The target is a Bacillota protein containing a type I restriction-modification DNA specificity domain. Its site is largely helical, with hydrophobic side chains bordered by charged and polar ones.

Target sequence: MSRYKLGDISEIQSGPFGTQLHKDEYVSEGIPMLNSKNIGNGVIVEDSLDFVPESVCARLPRYILKEGDILFGRAGTIERHTYVDSKYDGCFQGTNCIRIRCKNKQKSLYISYYLWLSELKVKIENVAGGSIQSYITTDLLKDIEIEIPDDYEKQANFFLLIDEKIRNNNQINDNLAA

Starting minibinder: SEEEEEEEEEIEELREEMIELYSELVPESVEEFKPGLELFNKKQLKMIVKYLEQELEIMRKKKKKQ

Folding the sequences together gives this model.
Amino acid sequence: MSRYKLGDISEIQSGPFGTQLHKDEYVSEGIPMLNSKNIGNGVIVEDSLDFVPESVCARLPRYILKEGDILFGRAGTIERHTYVDSKYDGCFQGTNCIRIRCKNKQKSLYISYYLWLSELKVKIENVAGGSIQSYITTDLLKDIEIEIPDDYEKQANFFLLIDEKIRNNNQINDNLAA
Amino acid sequence: SEEEEEEEEEIEELREEMIELYSELVPESVEEFKPGLELFNKKQLKMIVKYLEQELEIMRKKKKKQ
Repeated sequence: MSRYKLGDISEIQSGPFGTQLHKDEYVSEGIPMLNSKNIGNGVIVEDSLDFVPESVCARLPRYILKEGDILFGRAGTIERHTYVDSKYDGCFQGTNCIRIRCKNKQKSLYISYYLWLSELKVKIENVAGGSIQSYITTDLLKDIEIEIPDDYEKQANFFLLIDEKIRNNNQINDNLAA
Repeated sequence: SEEEEEEEEEIEELREEMIELYSELVPESVEEFKPGLELFNKKQLKMIVKYLEQELEIMRKKKKKQ
């Protein structure tokens, strides 16, 4: 069992600033943009989805999401996060969310499950010196400690098996959105 | 020791609970699920139980809407 700070094993990135991406650049059809409102409890919520044109992705390629990314909402329920699966590969990171990216997708999957049921609010408050937080920041996330067992791949694969079996067996296995 | 016996009992109770919850969610693949129970310590088993409870709650809510 090894312990890491999240920032030491991942790249953590805020979404684009308002000066980089204006609301008048949004389109009715295009590349989906995932923002805080689209981040449920372990699931992407597609209600009120925004879109950007491919020209935005070409101009701002560092905000293009990849399978294996973990997305946090910046405000509201600060521990709310989800794993970006293959369905959302190539989508765009919105202005109000934070992306966590590991080099290893299996480690990312494990970390997403680890964070899902951990006492993440308590972890965030401890990093912030006991202060109650109404916003999540990249600096706070960087200092969260993660425990990674040597067999994390087997554990991540087991969780994935469970999710796939539940989802395939029932069309009603969707996680509850916010 | 007494503490070790108590922890072993908790782990066994958690595994039994996981099987019960999973069998309600996906009854046809319970045997595929069982070997994975050995992969996890007590803290991790608690996380999995919580996850399975959440999935079961979602399933029950959807059945009520139907």

The binder has 66 residues, so higher numbers always denote the target; lower ones denote the binder unless marked otherwise. All structures and effects on binding here are computational judgments, not measurements. Each variant modifies the best design so far, and its swaps are dropped unless described as kept.

## Variant 1

Problem: Indicate whether p.Lys50Gly with p.Tyr51Arg raises, lowers or preserves binding.

Solution: It greatly raises predicted binding, and both swaps are kept. In helix 3, Tyr51 hydrogen-bonds to Asp163; Arg51 instead forms a salt bridge and lies against Tyr113 and Trp116. A long, positive side chain plausibly suits this acidic, aromatic patch, although Gly50 and a shifted pose may contribute.

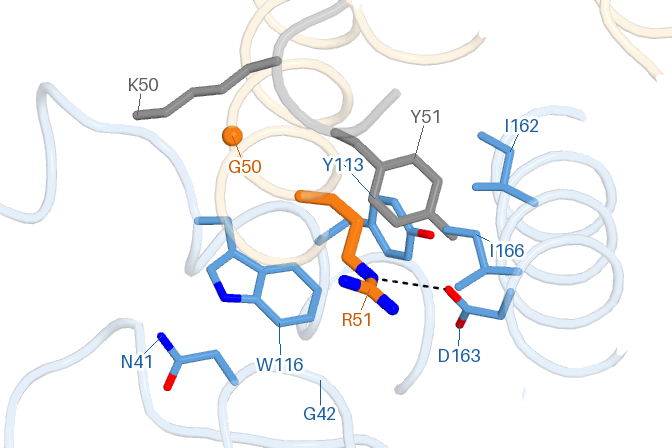
Swaps p.Tyr51Arg and p.Lys50Gly, with old side chains gray, new ones orange, and target residues including Tyr113, Trp116 and Asp163 blue. Here and below, any dashes link polar atoms that lie close in one sampled model; the discussion ignores those that don't recur across predictions.

## Variant 2

Problem: Where does p.Phe33Tyr with p.Gly36Ser and p.Leu39His land relative to the best design so far?

Solution: Far below it, as modelled. Along helix 2, Tyr33 adds contact with Leu161 and Ser36 meets Phe158, but His39 loses leucine's backbone hydrogen bond to Gln155. The salt bridge from Glu32 to Lys165 also disappears.

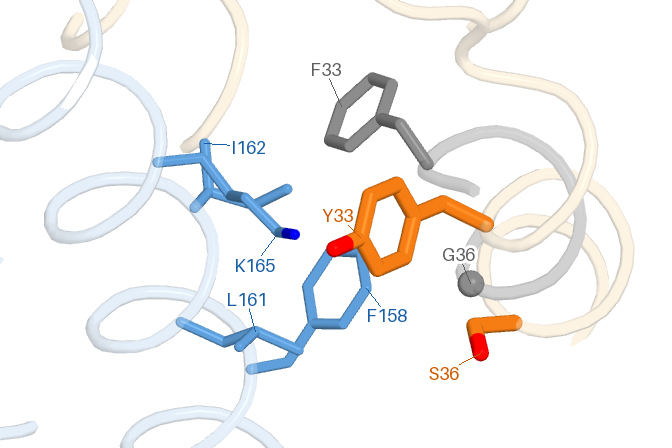
Swaps p.Phe33Tyr and p.Gly36Ser beside target Phe158, Leu161 and Ile162.

## Variant 3

Problem: Is binding enhanced by p.Ser29Asp with p.Met47Val?

Solution: No, predicted binding is greatly diminished. Met47 in helix 3 touches Tyr110, Tyr113, Tyr114, Leu117 and Phe159, whereas the shorter valine reaches only Leu117. That loss probably outweighs the new salt bridge from loop residue Asp29 to Lys165.

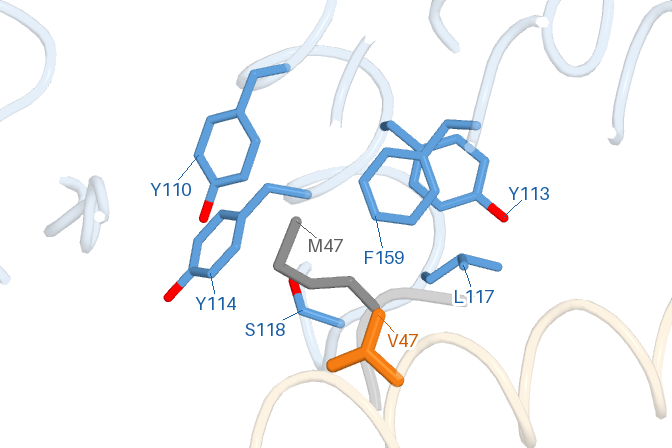
Swap p.Met47Val among target Tyr110, Tyr113, Tyr114, Leu117 and Phe159.

## Variant 4

Problem: In your view, do p.Gly50Lys, p.Arg51Gly and p.Glu55Tyr make the binder stick better?

Solution: No, computed binding is much worse. Lys50 gains a salt bridge to Glu119, and Tyr55 preserves the contacts with Ile166 and Asn170. The likelier cost is Gly51, which gives up arginine's aromatic packing and its bridge to Asp163.

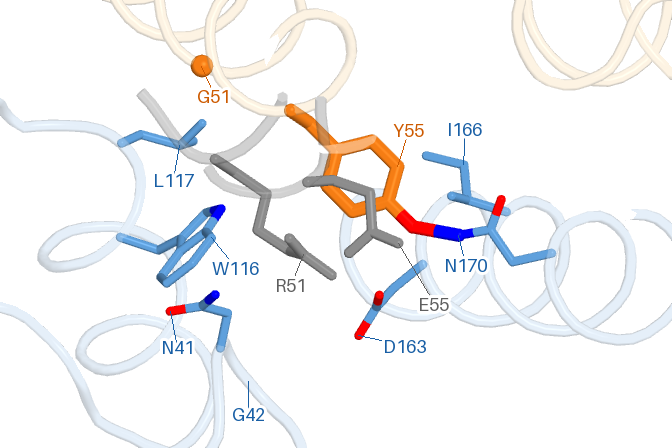
Swaps p.Arg51Gly and p.Glu55Tyr near target Trp116, Asp163, Ile166 and Asn170.

## Variant 5

Problem: Does p.Met47Val with p.Arg51Val bring about stronger binding?

Solution: No, predicted binding weakens sharply. Val47 retains only Leu117, while Val51 touches Trp116 and Leu117 but cannot pair with Asp163. The pose shifts, and both valines seem too short for their sites.

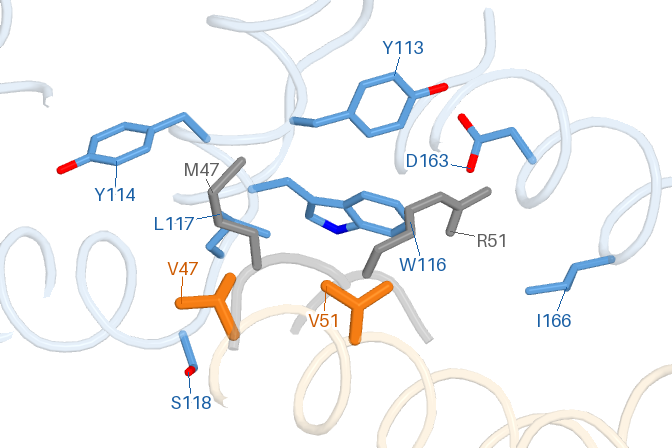
Swaps p.Met47Val and p.Arg51Val near target Trp116, Leu117 and Asp163.

## Variant 6

Problem: Does p.Glu28Gln with p.Gln44Leu raise, lower or preserve binding?

Solution: It lowers modelled binding. Loop position 28 has little contact either way. In helix 3, Leu44 adds packing against Phe158 and Phe159 but forfeits glutamine's hydrogen bond to Tyr110, suggesting that a polar tip is useful here.

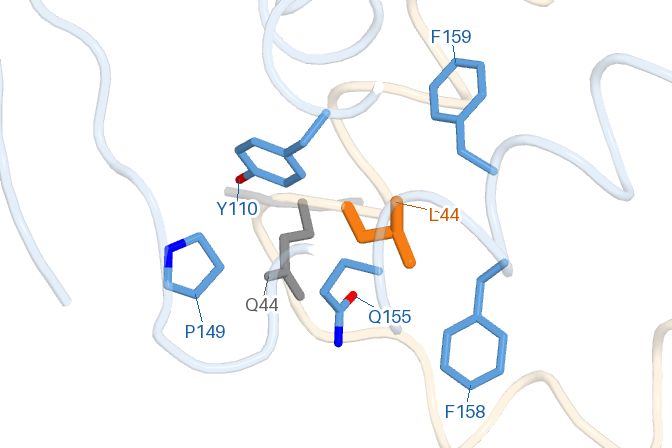
Swap p.Gln44Leu beside target Tyr110, Gln155, Phe158 and Phe159.

## Variant 7

Problem: Where do p.Phe33Val, p.Gly50Lys and p.Arg51Tyr land against the best design so far?

Solution: Below it in predicted binding. Val33 holds Phe158 but releases Ile162, and Lys50 only grazes Glu119. Tyr51 replaces the salt bridge to Asp163 with a hydrogen bond, probably a poorer match for that acid.

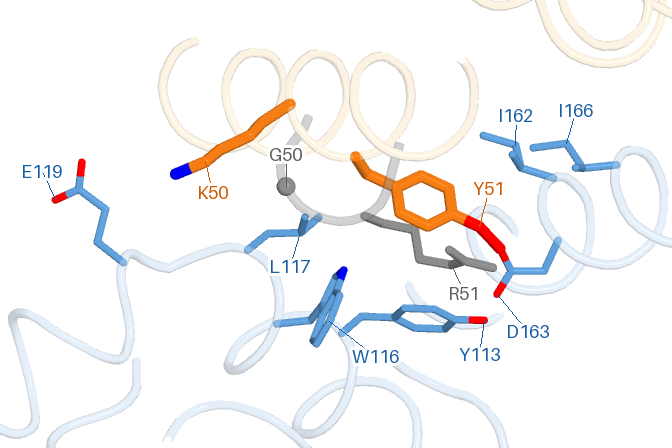
Swaps p.Arg51Tyr and p.Gly50Lys near target Leu117, Glu119 and Asp163.

## Variant 8

Problem: Is binding enhanced by p.Phe40Pro with p.Lys46Glu?

Solution: No, it is expected to fall steeply. Loop residue Phe40 rests against Gln155, Phe158 and Phe159, whereas proline makes no lasting contact. In helix 3, Glu46 turns a salt bridge with Glu119 into a meeting of negative charges. Either change could hurt.

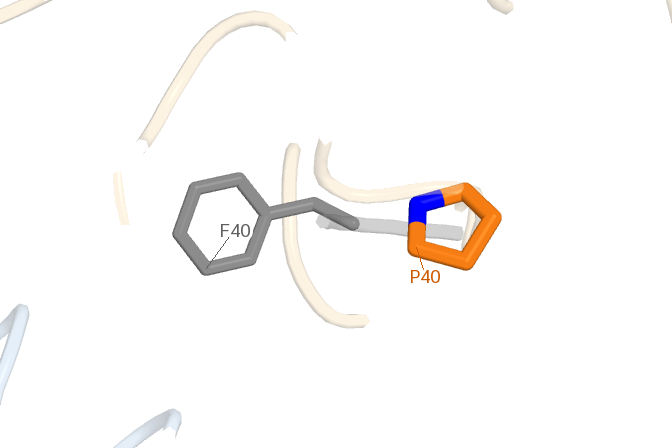
Swap p.Phe40Pro, with the old binder overlaid on the new pose and no target residue near enough to draw.

## Variant 9

Problem: Would you expect p.Glu28Tyr with p.Ile48Tyr to make the binder stick better?

Solution: No, predicted binding is much worse. Position 28 still only brushes Asn169. In helix 3, Tyr48 retains Phe159 and Ile162 while adding Tyr113 and hydrogen bonds to Asp163. However, Arg51 loses Tyr113 and Glu55 loses its bond to Asn170, so the larger ring may disturb its neighbours.

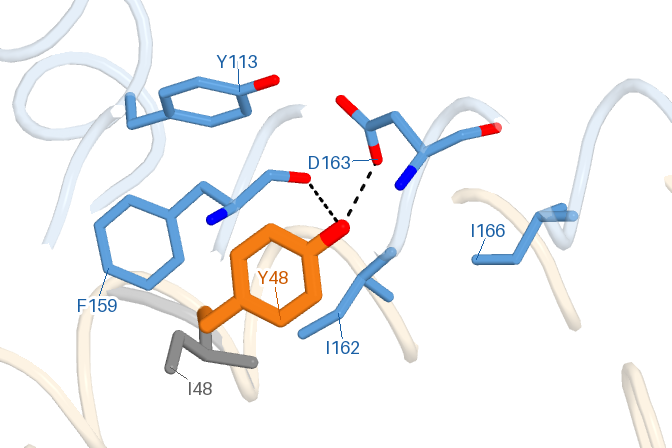
Swap p.Ile48Tyr among target Tyr113, Phe159, Ile162 and Asp163.

## Variant 10

Problem: Does p.Lys43Leu with p.Arg51Val produce stronger binding?

Solution: No, computed binding weakens greatly. Leu43 in helix 3 adds contacts with target Met1 and Tyr114, and Val51 still meets Tyr113 and Trp116. The salt bridges to Glu147 and Asp163 vanish, however, and hydrophobic contact apparently cannot compensate.

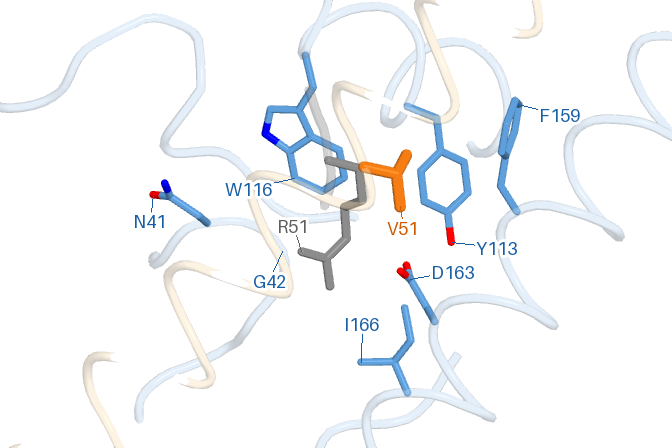
Swap p.Arg51Val beside target Tyr113, Trp116 and Asp163.

## Variant 11

Problem: Indicate whether p.Glu28Ile, p.Lys43Leu and p.Gln44Gly together raise, lower or preserve binding.

Solution: They greatly lower predicted binding. Ile28 finds no stable partner, Leu43 touches Glu147 without lysine's charge pairing, and Gly44 loses the hydrogen bond to Tyr110. The pose shifts, perhaps because those polar links help position helix 3.

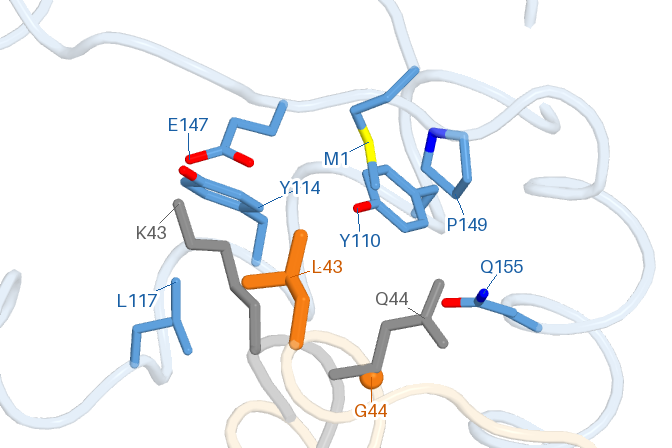
Swaps p.Lys43Leu and p.Gln44Gly near target Tyr110, Tyr114, Glu147 and Gln155.

## Variant 12

Problem: Where do p.Phe33Val, p.Leu39Glu and p.Phe40Met land relative to the best design so far?

Solution: Above it, as modelled, and all three are kept. Glu39 trades a backbone hydrogen bond to Gln155 for a salt bridge with Lys154. Val33 and Met40 stay on Phe158 but release Ile162 and Phe159, respectively. The new charge pair may explain the gain, though no variant isolates it.

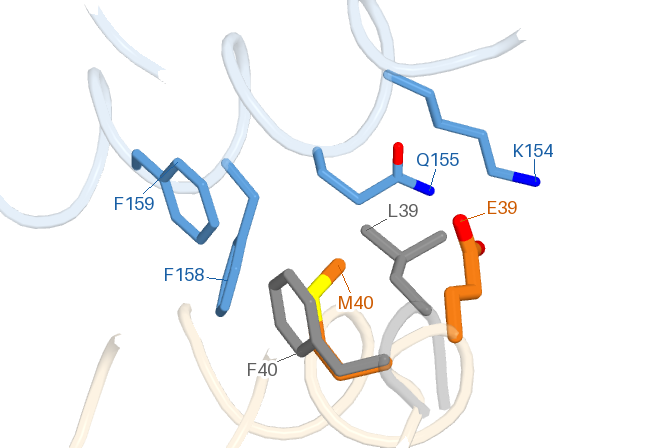
Swaps p.Phe40Met and p.Leu39Glu beside target Lys154, Gln155 and Phe158.

## Variant 13

Problem: Is binding enhanced by p.Gly36Asn with p.Met47Leu?

Solution: No, predicted binding is greatly diminished. Leu47 preserves methionine's contacts except Tyr113. Asn36 presses on Phe158, which glycine only grazes, while Leu37 loses that ring. Crowding along helix 2 or leucine's branched shape could be responsible.

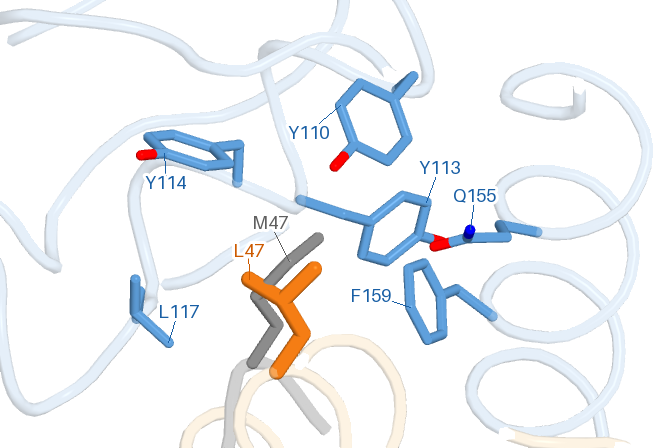
Swap p.Met47Leu among target Tyr110, Tyr113, Tyr114 and Phe159.

## Variant 14

Problem: In your view, do p.Leu25Ile, p.Ser29Met and p.Arg51Lys make the binder stick better?

Solution: No, modelled binding is much worse. Ile25 in helix 1 adds Ile166, Met29 stays on Lys165, and Lys51 retains arginine's partners. Gln44 loses packing against Tyr110 and Glu55 its bond to Asn170, but the contacts do not readily explain so large a drop.

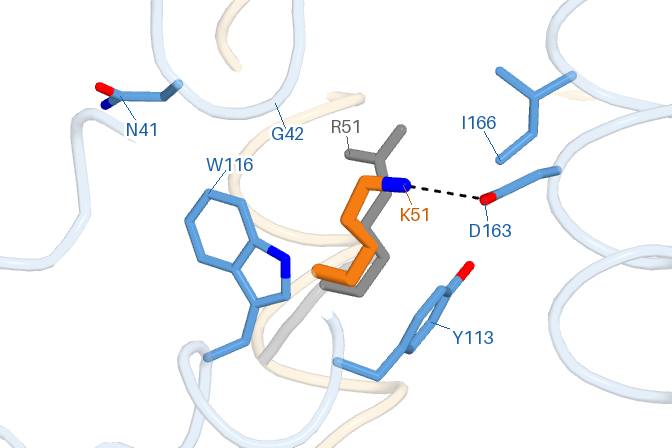
Swap p.Arg51Lys beside target Tyr113, Trp116 and Asp163.

## Variant 15

Problem: Do p.Met18Phe, p.Gly36Leu and p.Glu39Ser bring about stronger binding?

Solution: No, predicted binding weakens. Phe18 in helix 1 settles against Ile162. Leu36 covers Phe158 and Ile162, seemingly displacing Val33 and Leu37 from Phe158. Ser39 hydrogen-bonds to Gln155, which may not repay the lost salt bridge to Lys154.

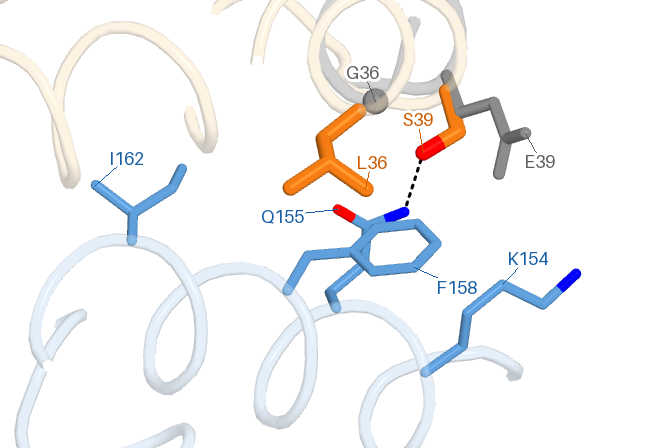
Swaps p.Glu39Ser and p.Gly36Leu near target Lys154, Gln155, Phe158 and Ile162.

## Variant 16

Problem: Do p.Glu39Leu, p.Met40Phe and p.Arg51Tyr raise, lower or preserve binding?

Solution: They sharply lower computed binding. Phe40 regains Phe159, but Leu39 and Tyr51 now touch Lys154 and Asp163, respectively, without an opposing charge. Losing these salt bridges is the likely cost.

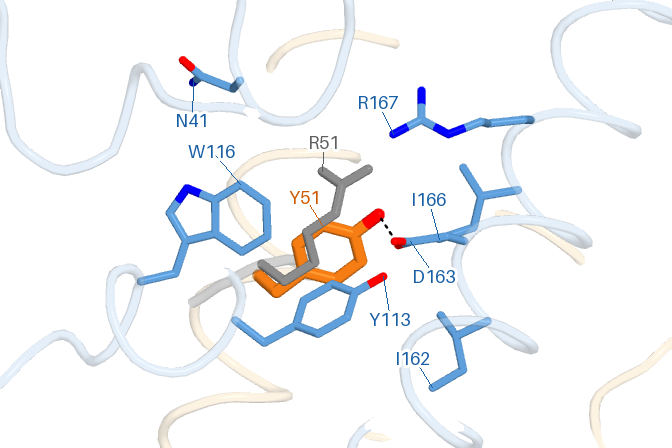
Swap p.Arg51Tyr near target Tyr113, Trp116 and Asp163.

## Variant 17

Problem: Where does p.Glu28Gln with p.Met47Val land against the best design so far?

Solution: Below it in predicted binding. Gln28 gains a hydrogen bond to Asn169. Val47 touches Trp116, Leu117 and Phe159 but loses Tyr110, Tyr113 and Tyr114, again suggesting that methionine's reach matters.

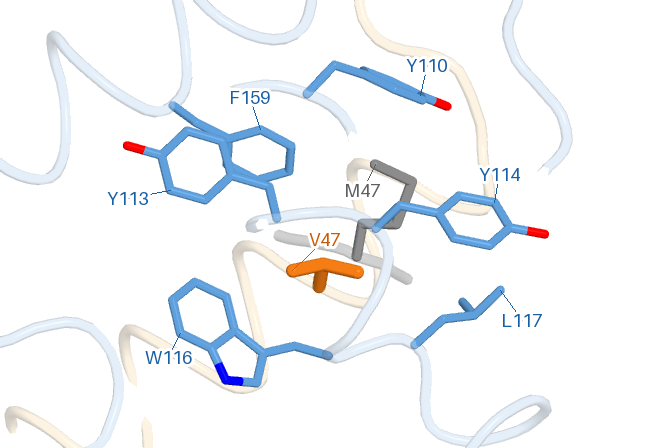
Swap p.Met47Val among target Tyr110, Tyr113, Tyr114, Trp116 and Leu117.

## Variant 18

Problem: Is binding enhanced by p.Leu25Arg, p.Leu37Tyr and p.Arg51Thr?

Solution: No, predicted binding is greatly diminished. Beforehand, Leu25 makes a backbone hydrogen bond to Asn169, Leu37 rests on Phe158, and Arg51 pairs with Asp163. The variant cannot be placed reliably on the target, so its contacts offer no explanation.

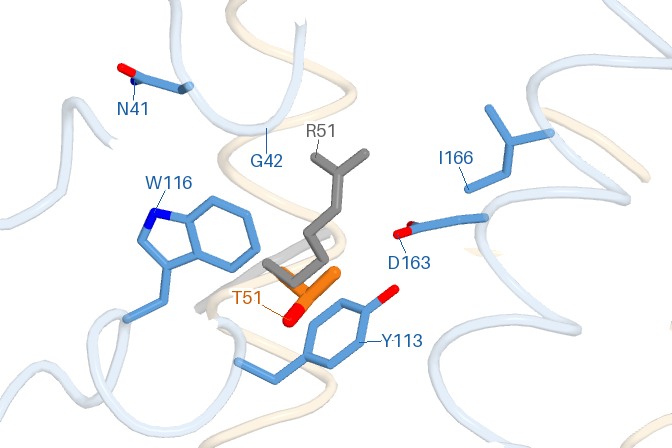
Swap p.Arg51Thr with target Tyr113, Trp116 and Asp163.

## What the target wants

Variant 12 is the overall best, with predicted binding far better than the start and a confidently modelled interface. It carries p.Phe33Val, p.Leu39Glu, p.Phe40Met, p.Lys50Gly and p.Tyr51Arg.

Final sequence: SEEEEEEEEEIEELREEMIELYSELVPESVEEVKPGLEEMNKKQLKMIVGRLEQELEIMRKKKKKQ

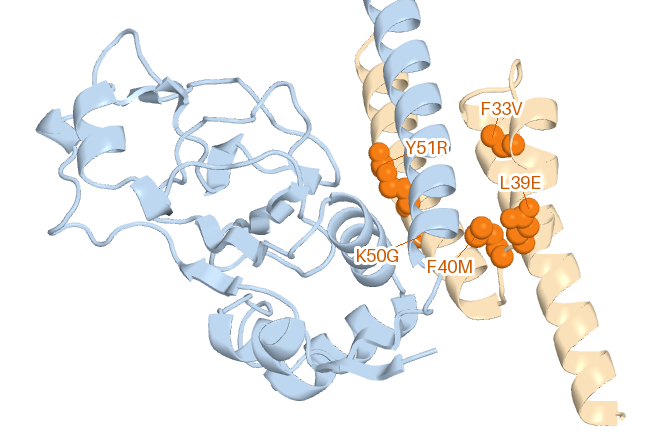
The final complex, with the target pale blue, the binder pale orange and side chains that differ from the start as orange spheres.

Because every variant combines swaps, preferences at single positions are inferences. In helix 3, the predictions favor long, flexible Met47 among the target's tyrosines, compact, hydrophobic Ile48 beside it, and Arg51 against Tyr113, Trp116 and Asp163. Every variant replacing that arginine fares worse, even with lysine.

Around this core, they favor complementary charges (Glu39 with Lys154, Lys43 with Glu147, Lys46 with Glu119) and a hydrogen bond from Gln44 to Tyr110. Over Phe158, they favor hydrophobic side chains at 33, 37 and 40, with glycine leaving room at 36.

They disfavor branched replacements at 47, tyrosine at 48, proline at 40, an acid at 46, and giving up salt bridges for extra hydrophobic contact.